# Design review: a nanobody against a TonB C-terminal domain-containing protein

The target is a TonB C-terminal domain-containing protein from Lentisphaerota.

Target sequence: MKKYIITFAFLLALSLQAETYKEFLARFIPNKEIALPRAKNPKIRLEKIENEKIENITVIFYKRDGSIEQEITATKATISDLGNGKAELLLFDALIVATDEKGQNRKTTANQMSFKYEYQPVIIH

Starting nanobody, numbered sequentially rather than by an antibody scheme: QVQLVESGGGLVQAGGSLRLSCAASGFTFSNYNVHWYRQAPGKEREWVAAIDSRIGKTHYADSVKGRFTISRDNAKNTVYLQMNSLKPEDTAVYYCNVEKYDGSGLSISYWGQGTQVTVSS

Folding the sequences together gives this model.
């Protein structure tokens, strides 16, 4: 019993950490909230994805109290495998709305911004 | 407005030198790691060099070690890439990128629009 429990927990832990790029990419389901494992932030929503090309994406970062810290939107984005267990979500002409320390919203833009995520943090080559 | 503007690209003969600049506005470089990337026509984007946000430690791709030097001027909110002994294979659009970690294995970064470097033989 103890050996079986340890073996099961070990296999479960490996499954949670050994995500492939294909499995990671499959998390990006249109019109559903997407949460990344091992990341407290962000929450992601998109309208369409085809061949790693995304239409109308929203990325929201939250403060500890559950309020929005930052909301980023773009009509065009891509997701790609950088290798070494890392992926990149690249947004074009992004609109960034963030709450400053005084609680006021600030709007800015970025021609290109990206988010990098380690989908396989134990793979080093 | 968050903006990175690369400049200093151009046409140069093999063996020549160029200095690229990346000027930031709307944020302060001192909190970000800064990278240079390049992309030649029909090729994937390639990492070139980086300078770390805290102590200014530099890193280089093997293909440019000894020829390229990255440096930072925090007072001018600008990063430079000095490119010496240029080769035709260095021909690419060069992109400035800044990156900041949020402490959870996720990073946020911004990209410039790029500056063209063309090295003729």
């Amino acid at each position: 019993m103890k050996k079986y429990i340890i073996t099961f927990a070990f296999l479960l832990a490996l499954s949670l950490q050994a995500e492939t790029y294909k499995e990671f990419l499959a998390r990006f389901i249109p019109n559903k909230e997407i949460a990344l494992p091992r990341a407290k932030n962000p929450k992601i929503r998109l309208e369409k994805i085809e061949n790693e090309k995304i239409e109308n994406i929203t990325v929201i970062f939250y403060k500890r109290d559950g309020s929005i810290e930052q909301e980023i939107t773009a009509t065009k984005a891509t997701i790609s495998d950088l290798g070494n267990g890392k992926a990149e979500l690249l947004l074009f002409d992004a609109l960034i709305v963030a709450t400053d320390e005084k609680g006021q919203n600030r709007k800015t833009t970025a021609n290109q911004m990206s988010f990098k995520y380690e989908y396989q943090p134990v793979i080093i080559h | 407005q968050v903006q990175l503007v690369e400049s200093g690209g151009g046409l140069v003969q093999a063996g020549g030198s160029l200095r690229l600049s990346c000027a930031a506005s709307g944020f302060t470089f001192s909190n970000y790691n800064v990278h240079w990337y390049r992309q030649a026509p029909g090729k994937e984007r390639e990492w070139v060099a980086a300078i770390d946000s805290r102590i200014g430690k530099t890193h280089y791709a093997d293909s440019v070690k000894g020829r390229f030097t990255i440096s930072r001027d925090n007072a001018k909110n600008t990063v430079y890439l000095q490119m010496n002994s240029l080769k035709p294979e260095d021909t690419a659009v060069y992109y400035c990128n800044v990156e900041k970690y949020d402490g959870s294995g996720l990073s946020i970064s911004y990209w410039g629009q790029g500056t063209q470097v063309t090295v003729s033989s």

All structures and outcomes here are computed, not measured, and real binding may differ.

## Step 1: Ser107 to Gly and Ile108 to Leu

Mutating Ser107 to Gly and Ile108 to Leu gives weaker predicted binding than the starting design, which remains the current lead. In the binder's CDR3, Ser107 pairs backbone to backbone with target Lys116, and Ile108 rests against target Phe61 and Phe115. The variant has no reliable placement. Glycine's flexibility and the loss of isoleucine's β-branching could each loosen a strand-like segment, but their effects cannot be separated.

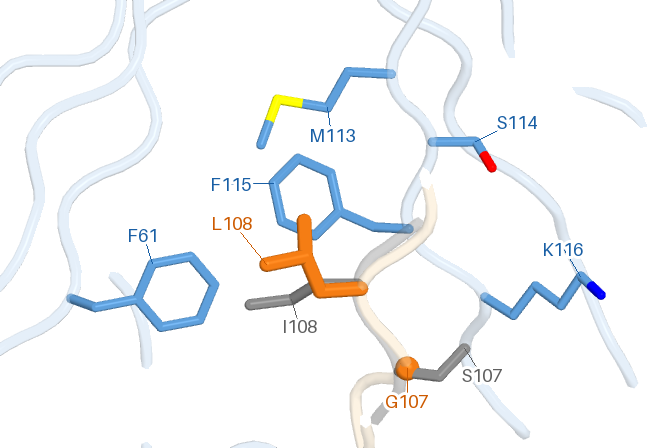
Ser107 to Gly and Ile108 to Leu, with old side chains gray, new ones orange, and target residues including Phe61, Phe115 and Lys116 blue. The close-ups each come from a single predicted structure, whose polar contacts are dashed; the text follows the consensus of the predictions, so the two can differ.

## Step 2: Glu99 to Lys

For Glu99 to Lys, computed binding is much weaker than the current lead's, and the mutation is dropped. Glu99, in CDR3, forms a salt bridge with target Lys116. The charge reversal would bring like charges together, so repulsion is a likely cause, although the variant's complex is too uncertain to show it.

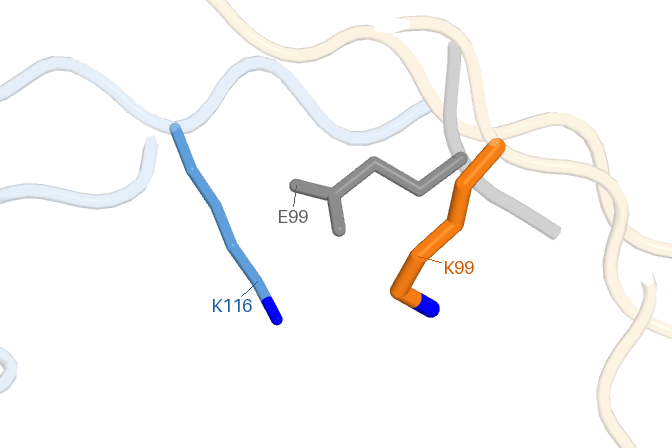
Binder Glu99 to Lys, shown with target Lys116.

## Step 3: Leu106 to Asp

The predicted outcome of Leu106 to Asp is no real change in binding, so the current lead keeps leucine. This CDR3 side chain lies against target Pro42, Phe61 and Tyr117. Aspartate instead forms a salt bridge with target Arg38 and contacts target Phe115 and Tyr117.

Elsewhere, binder Gln1 gains a hydrogen bond to target Thr109, while binder Val2 loses its backbone bond to that residue. Binder Ile108 leaves target Phe115, and binder Ser109 loses its side-chain bond to target Ser114. The new charge pair appears to roughly offset these losses.

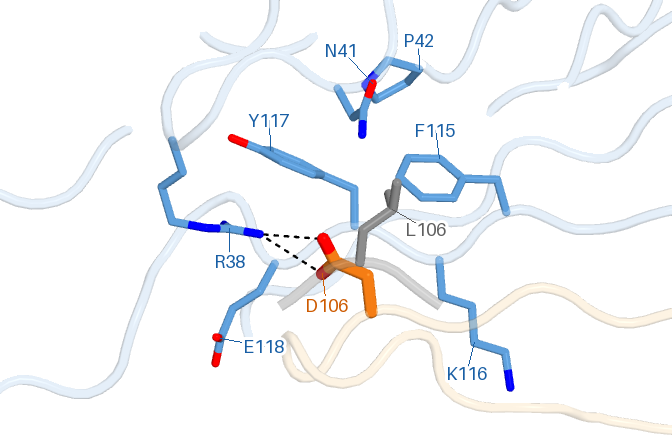
Binder Leu106 to Asp among target residues including Arg38, Pro42, Phe115 and Tyr117.

## Step 4: Asn97 to Arg

The Asn97 to Arg variant has lower modelled affinity than the current lead and is set aside. Asn97, at the base of CDR3, only grazes target Lys116. No dependable arrangement emerges for arginine, but a long, positive side chain could crowd this spot or repel the lysine.

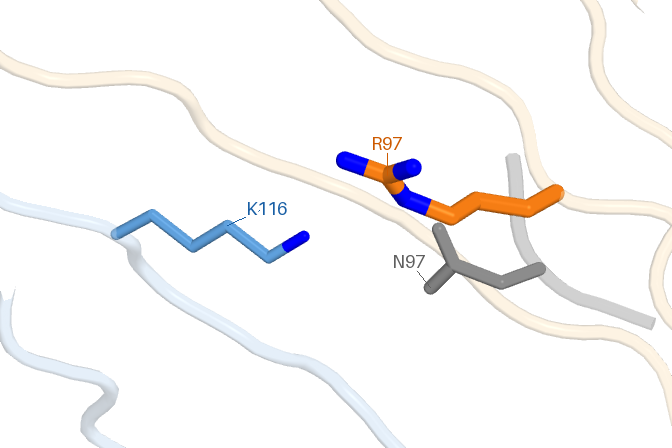
Binder Asn97 to Arg, shown with target Lys116.

## Step 5: Leu106 to Ser

Given Leu106 to Ser, the variant is expected to fall short of the current lead in binding, and leucine stays. The variant's position on the target is unresolved. Serine is probably too small to replace leucine against target Pro42, Phe61 and Tyr117, and unlike aspartate it has no charge to offer target Arg38 in exchange.

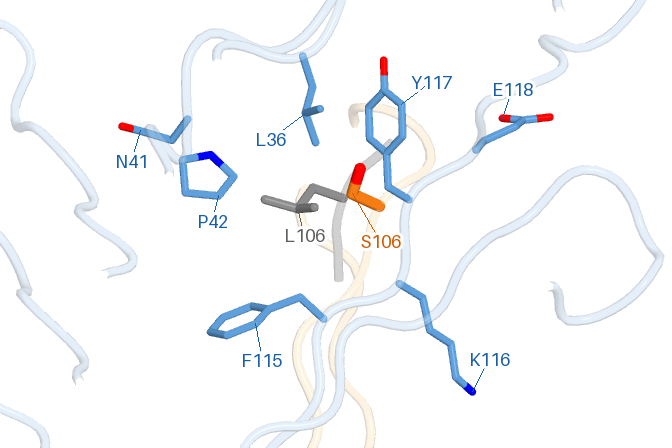
Binder Leu106 to Ser with target residues including Pro42, Phe115 and Tyr117.

## Step 6: Glu99 to Asp and Ser109 to Asp

Against the current lead, Glu99 to Asp with Ser109 to Asp is predicted to bind far more weakly, and neither is kept. In the lead, Glu99 pairs with target Lys116, while CDR3 Ser109 bonds to target Ser114 through both backbone and side chain. The variant's contacts cannot be read reliably. A shorter acid at binder position 99 may reach the lysine poorly, and a charge at 109 may disturb the backbone pairing.

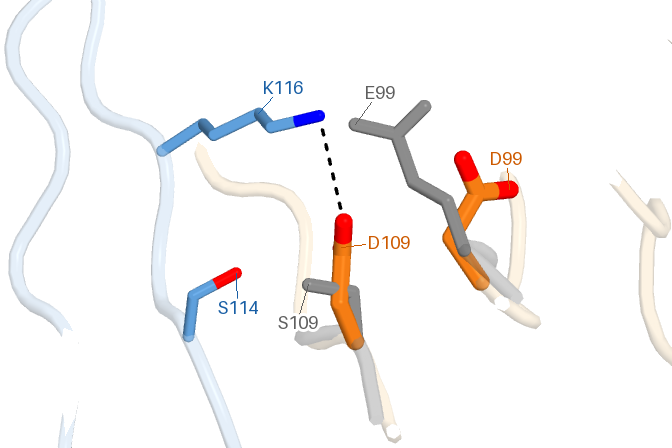
Binder Glu99 to Asp and Ser109 to Asp, with target Ser114 and Lys116.

## Step 7: Gly105 to Arg

Computed binding is essentially unaltered by Gly105 to Arg, so the current lead stands. Gly105, in CDR3, only brushes target Lys116, Tyr117 and Glu118. Arginine lies against target Arg38, Tyr117 and Glu118, and pairs its backbone with that of Glu118. It also hydrogen bonds to target Tyr117 and the backbone of target Glu118 and Tyr119. These richer contacts do not explain the flat result.

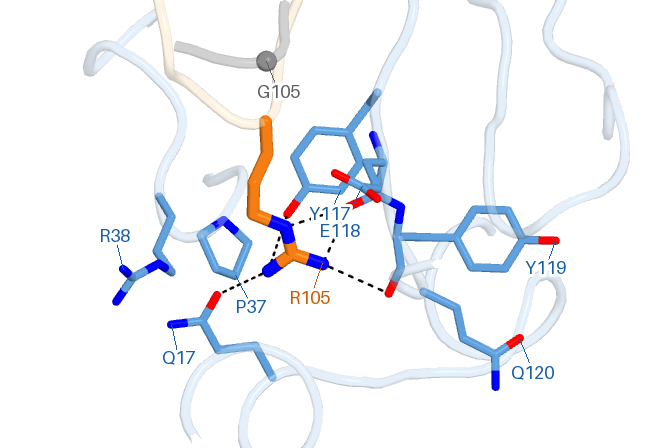
Binder Gly105 to Arg with target residues including Arg38, Tyr117, Glu118 and Tyr119.

## Step 8: Ser107 to Asp and Tyr110 to Lys

The outcome of Ser107 to Asp with Tyr110 to Lys is a large predicted loss of binding, and both are discarded. In the current lead, Ser107 bonds to the backbone of target Lys116, and CDR3 Tyr110 covers target Ala110 and Met113. The variant finds no convincing fit. Aspartate is a poor strand former, and lysine is a poor substitute for a ring on a nonpolar patch, so either could contribute.

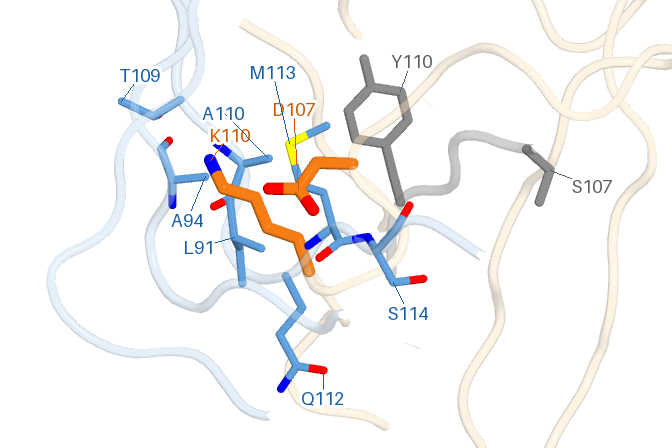
Binder Ser107 to Asp and Tyr110 to Lys, overlaid on the earlier design's pose, with target residues including Ala110, Met113 and Ser114.

## Step 9: Ser107 to Pro

The Ser107 to Pro variant has lower predicted affinity than the current lead and is not adopted. Proline has no amide hydrogen and restricts the backbone, which plausibly interferes with the pairing between binder Ser107 and target Lys116. This remains an inference, since the variant's binding mode is uncertain.

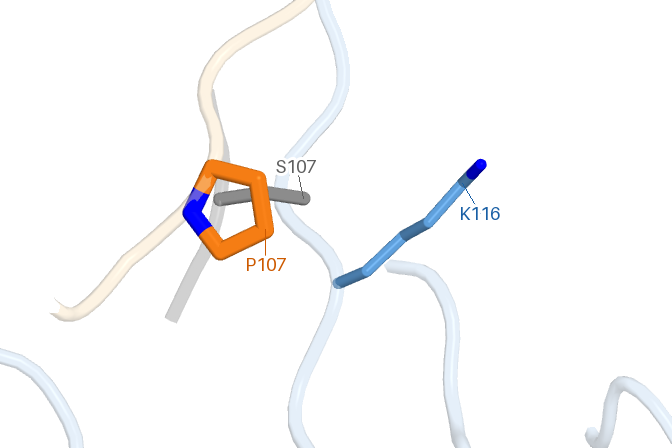
Binder Ser107 to Pro, shown with target Lys116.

## Step 10: Ser109 to Asp

With Ser109 to Asp alone, binding is expected to fall far below that of the current lead, which stays unchanged. Serine's bonds to target Ser114 give way to a poorly defined complex. Aspartate may be too bulky, or too costly to strip of water, where the backbones meet. This mutation is enough to account for a loss like that in step 6, leaving the effect of Glu99 to Asp unknown.

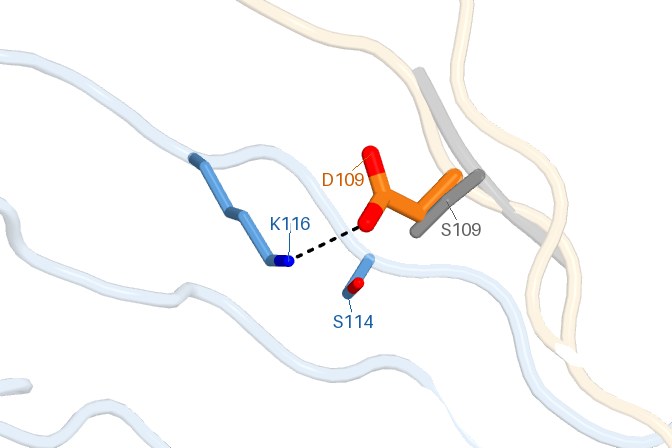
Binder Ser109 to Asp, with target Ser114 and Lys116.

## Step 11: Ser107 to Leu and Ile108 to Phe

Ser107 to Leu with Ile108 to Phe is modelled as a weaker binder than the current lead and goes no further. An aromatic ring might seem suited to target Phe61 and Phe115, but it may not fit the space that isoleucine fills. Leucine could also unsettle the backbone bond to target Lys116. With paired mutations and no trustworthy structure, the cause stays open.

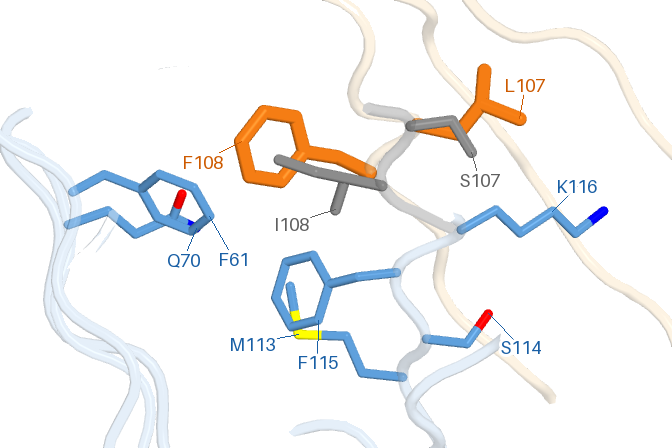
Binder Ser107 to Leu and Ile108 to Phe, with target residues including Phe61, Phe115 and Lys116.

## Step 12: Ser107 to Leu and Ser109 to His

For Ser107 to Leu with Ser109 to His, computed binding is much weaker, so the current lead retains both serines. They pair with target Lys116 and Ser114, respectively, whereas their replacements cannot be placed with confidence. The loss exceeds that in step 11, which shares the leucine. This suggests that bulk at binder position 109 is poorly tolerated, though histidine is not tested alone.

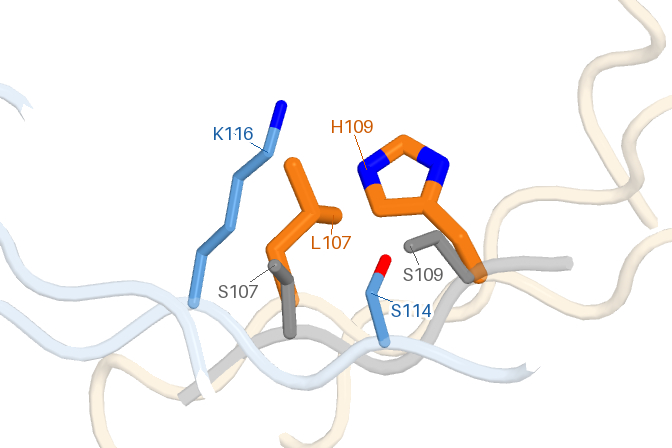
Binder Ser107 to Leu and Ser109 to His, with target Ser114 and Lys116.

## Step 13: Tyr110 to Gln

The predicted result of Tyr110 to Gln is a loss of binding, and the current lead keeps tyrosine. Its ring offers a broad face to target Ala110 and Met113. The variant yields no clear interface, but a flexible, polar glutamine probably covers that patch poorly, as the lysine in step 8 may also do.

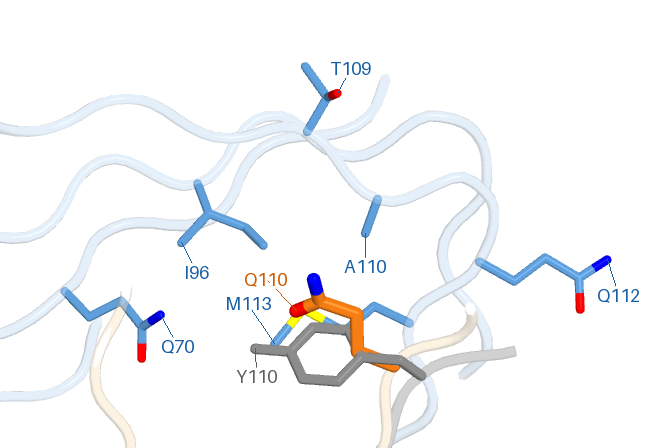
Binder Tyr110 to Gln with target residues including Ile96, Ala110 and Met113.

## Step 14: Ser104 to Met and Ser107 to Lys

The variant with Ser104 to Met and Ser107 to Lys has far lower modelled affinity than the current lead and is dropped. CDR3 Ser104 makes only glancing contact with target loop residues Arg38 and Ala39, and the new side chains have no settled positions. Lysine at binder position 107 could repel its backbone partner, target Lys116, but a penalty from methionine cannot be excluded.

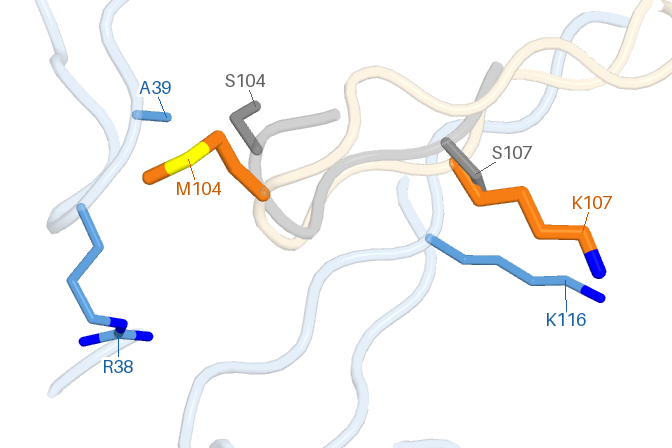
Binder Ser104 to Met and Ser107 to Lys, with target Arg38, Ala39 and Lys116.

## Step 15: Tyr101 to Leu

Given Tyr101 to Leu, the variant is expected to roughly equal the current lead in binding and does not replace it. Tyr101, in CDR3, scarcely reaches target Lys86, and leucine makes no lasting contact. Binder Gln1 gains packing against target Thr109, while binder Leu106 loses contact with target Tyr117. The ring at binder position 101 seems to contribute little.

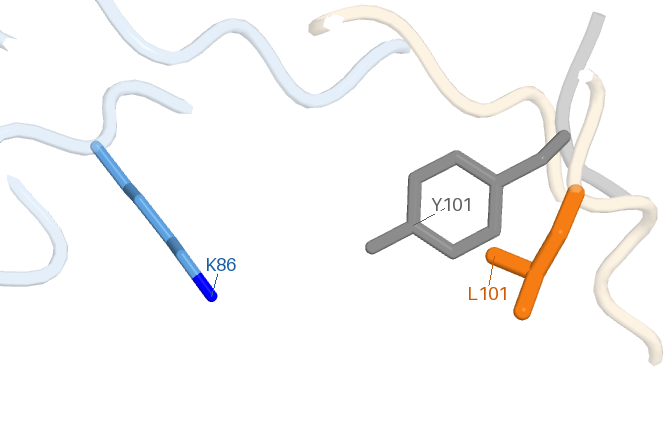
Binder Tyr101 to Leu, shown with target Lys86.

## Step 16: Asp102 to Arg

Asp102 to Arg gives far stronger predicted binding than the current lead, and this variant takes its place. Asp102, in CDR3, has no stable partner on the target. Arginine lies against target Phe61 and forms a salt bridge with target Glu69, so its reach and positive charge appear to suit this aromatic and acidic site.

Binder Val2 also gains packing against target Ala110, and framework Trp111 gains a hydrogen bond to target Glu88. The salt bridge from binder Glu99 to target Lys116 disappears, which suggests that the loss in step 2 reflects more than a missing bridge.

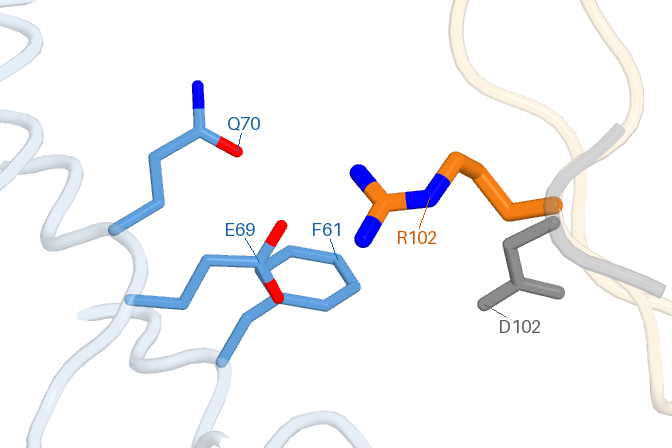
Binder Asp102 to Arg, with target Phe61, Glu69 and Gln70.

## Step 17: Lys57 to Thr and Ser109 to Gly

For Lys57 to Thr with Ser109 to Gly, computed binding is tighter than the current lead's, and both are carried forward alongside Arg102. Neither lysine nor threonine at CDR2 position 57 makes a persistent target contact. Binder Gly109 gives up serine's side-chain bond to target Ser114 but keeps the backbone pairing, and the salt bridge from binder Glu99 to target Lys116 returns. Removing the side chain may let the strands settle together, consistent with the losses seen with aspartate and histidine. Neither mutation is isolated, however, so the gain belongs to the pair.

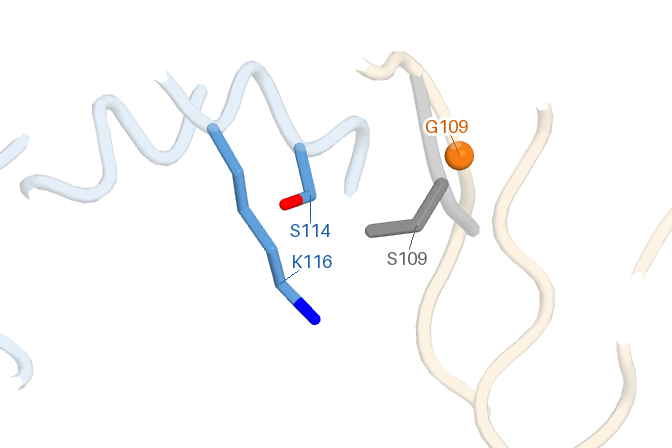
Binder Ser109 to Gly, with target Ser114 and Lys116.

## The design with Lys57 to Thr, Asp102 to Arg and Ser109 to Gly

The best design overall carries these three mutations. It is predicted to bind far better than the start, and its interface is modelled with confidence.

Final sequence: QVQLVESGGGLVQAGGSLRLSCAASGFTFSNYNVHWYRQAPGKEREWVAAIDSRIGTTHYADSVKGRFTISRDNAKNTVYLQMNSLKPEDTAVYYCNVEKYRGSGLSIGYWGQGTQVTVSS

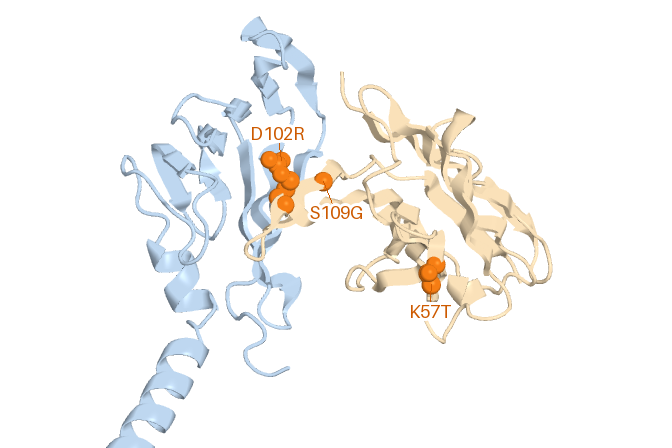
The whole final complex, with the target pale blue, the binder pale orange and side chains that differ from the start as orange spheres.

## What this target wants from a binder

The predictions favor a binder that pairs along a target strand. The backbones of binder Gly105, Ser107, Gly109 and Trp111 bond to those of target Glu118, Lys116, Ser114 and Gln112, respectively. The framework contributes too: binder Gln1 and Val2 engage target Thr108 through Asn111, and binder Trp111 bonds to target Glu88, though none of these binder positions is varied.

The clearest side-chain preference is arginine at binder position 102, reaching target Glu69 and Phe61. The predictions also favor keeping binder Ile108 against target Phe61 and Phe115, and an aromatic ring at binder position 110 over target Ala110 and Met113. Near target Lys116, the binder's acidic Glu99 and neutral Asn97 are preferred. Binder position 109 does best small and uncharged, while 106 accepts leucine for packing or aspartate for pairing with target Arg38.

On the binder, the predictions argue against positive charge at 97 or 99, aspartate and probably bulk at 109, serine at 106, proline at 107 and glutamine at 110. Ser107 is best left in place, since every variant that changes it fares worse, although only proline is tested alone. Added contacts, as with arginine at 105, do not by themselves improve predicted binding.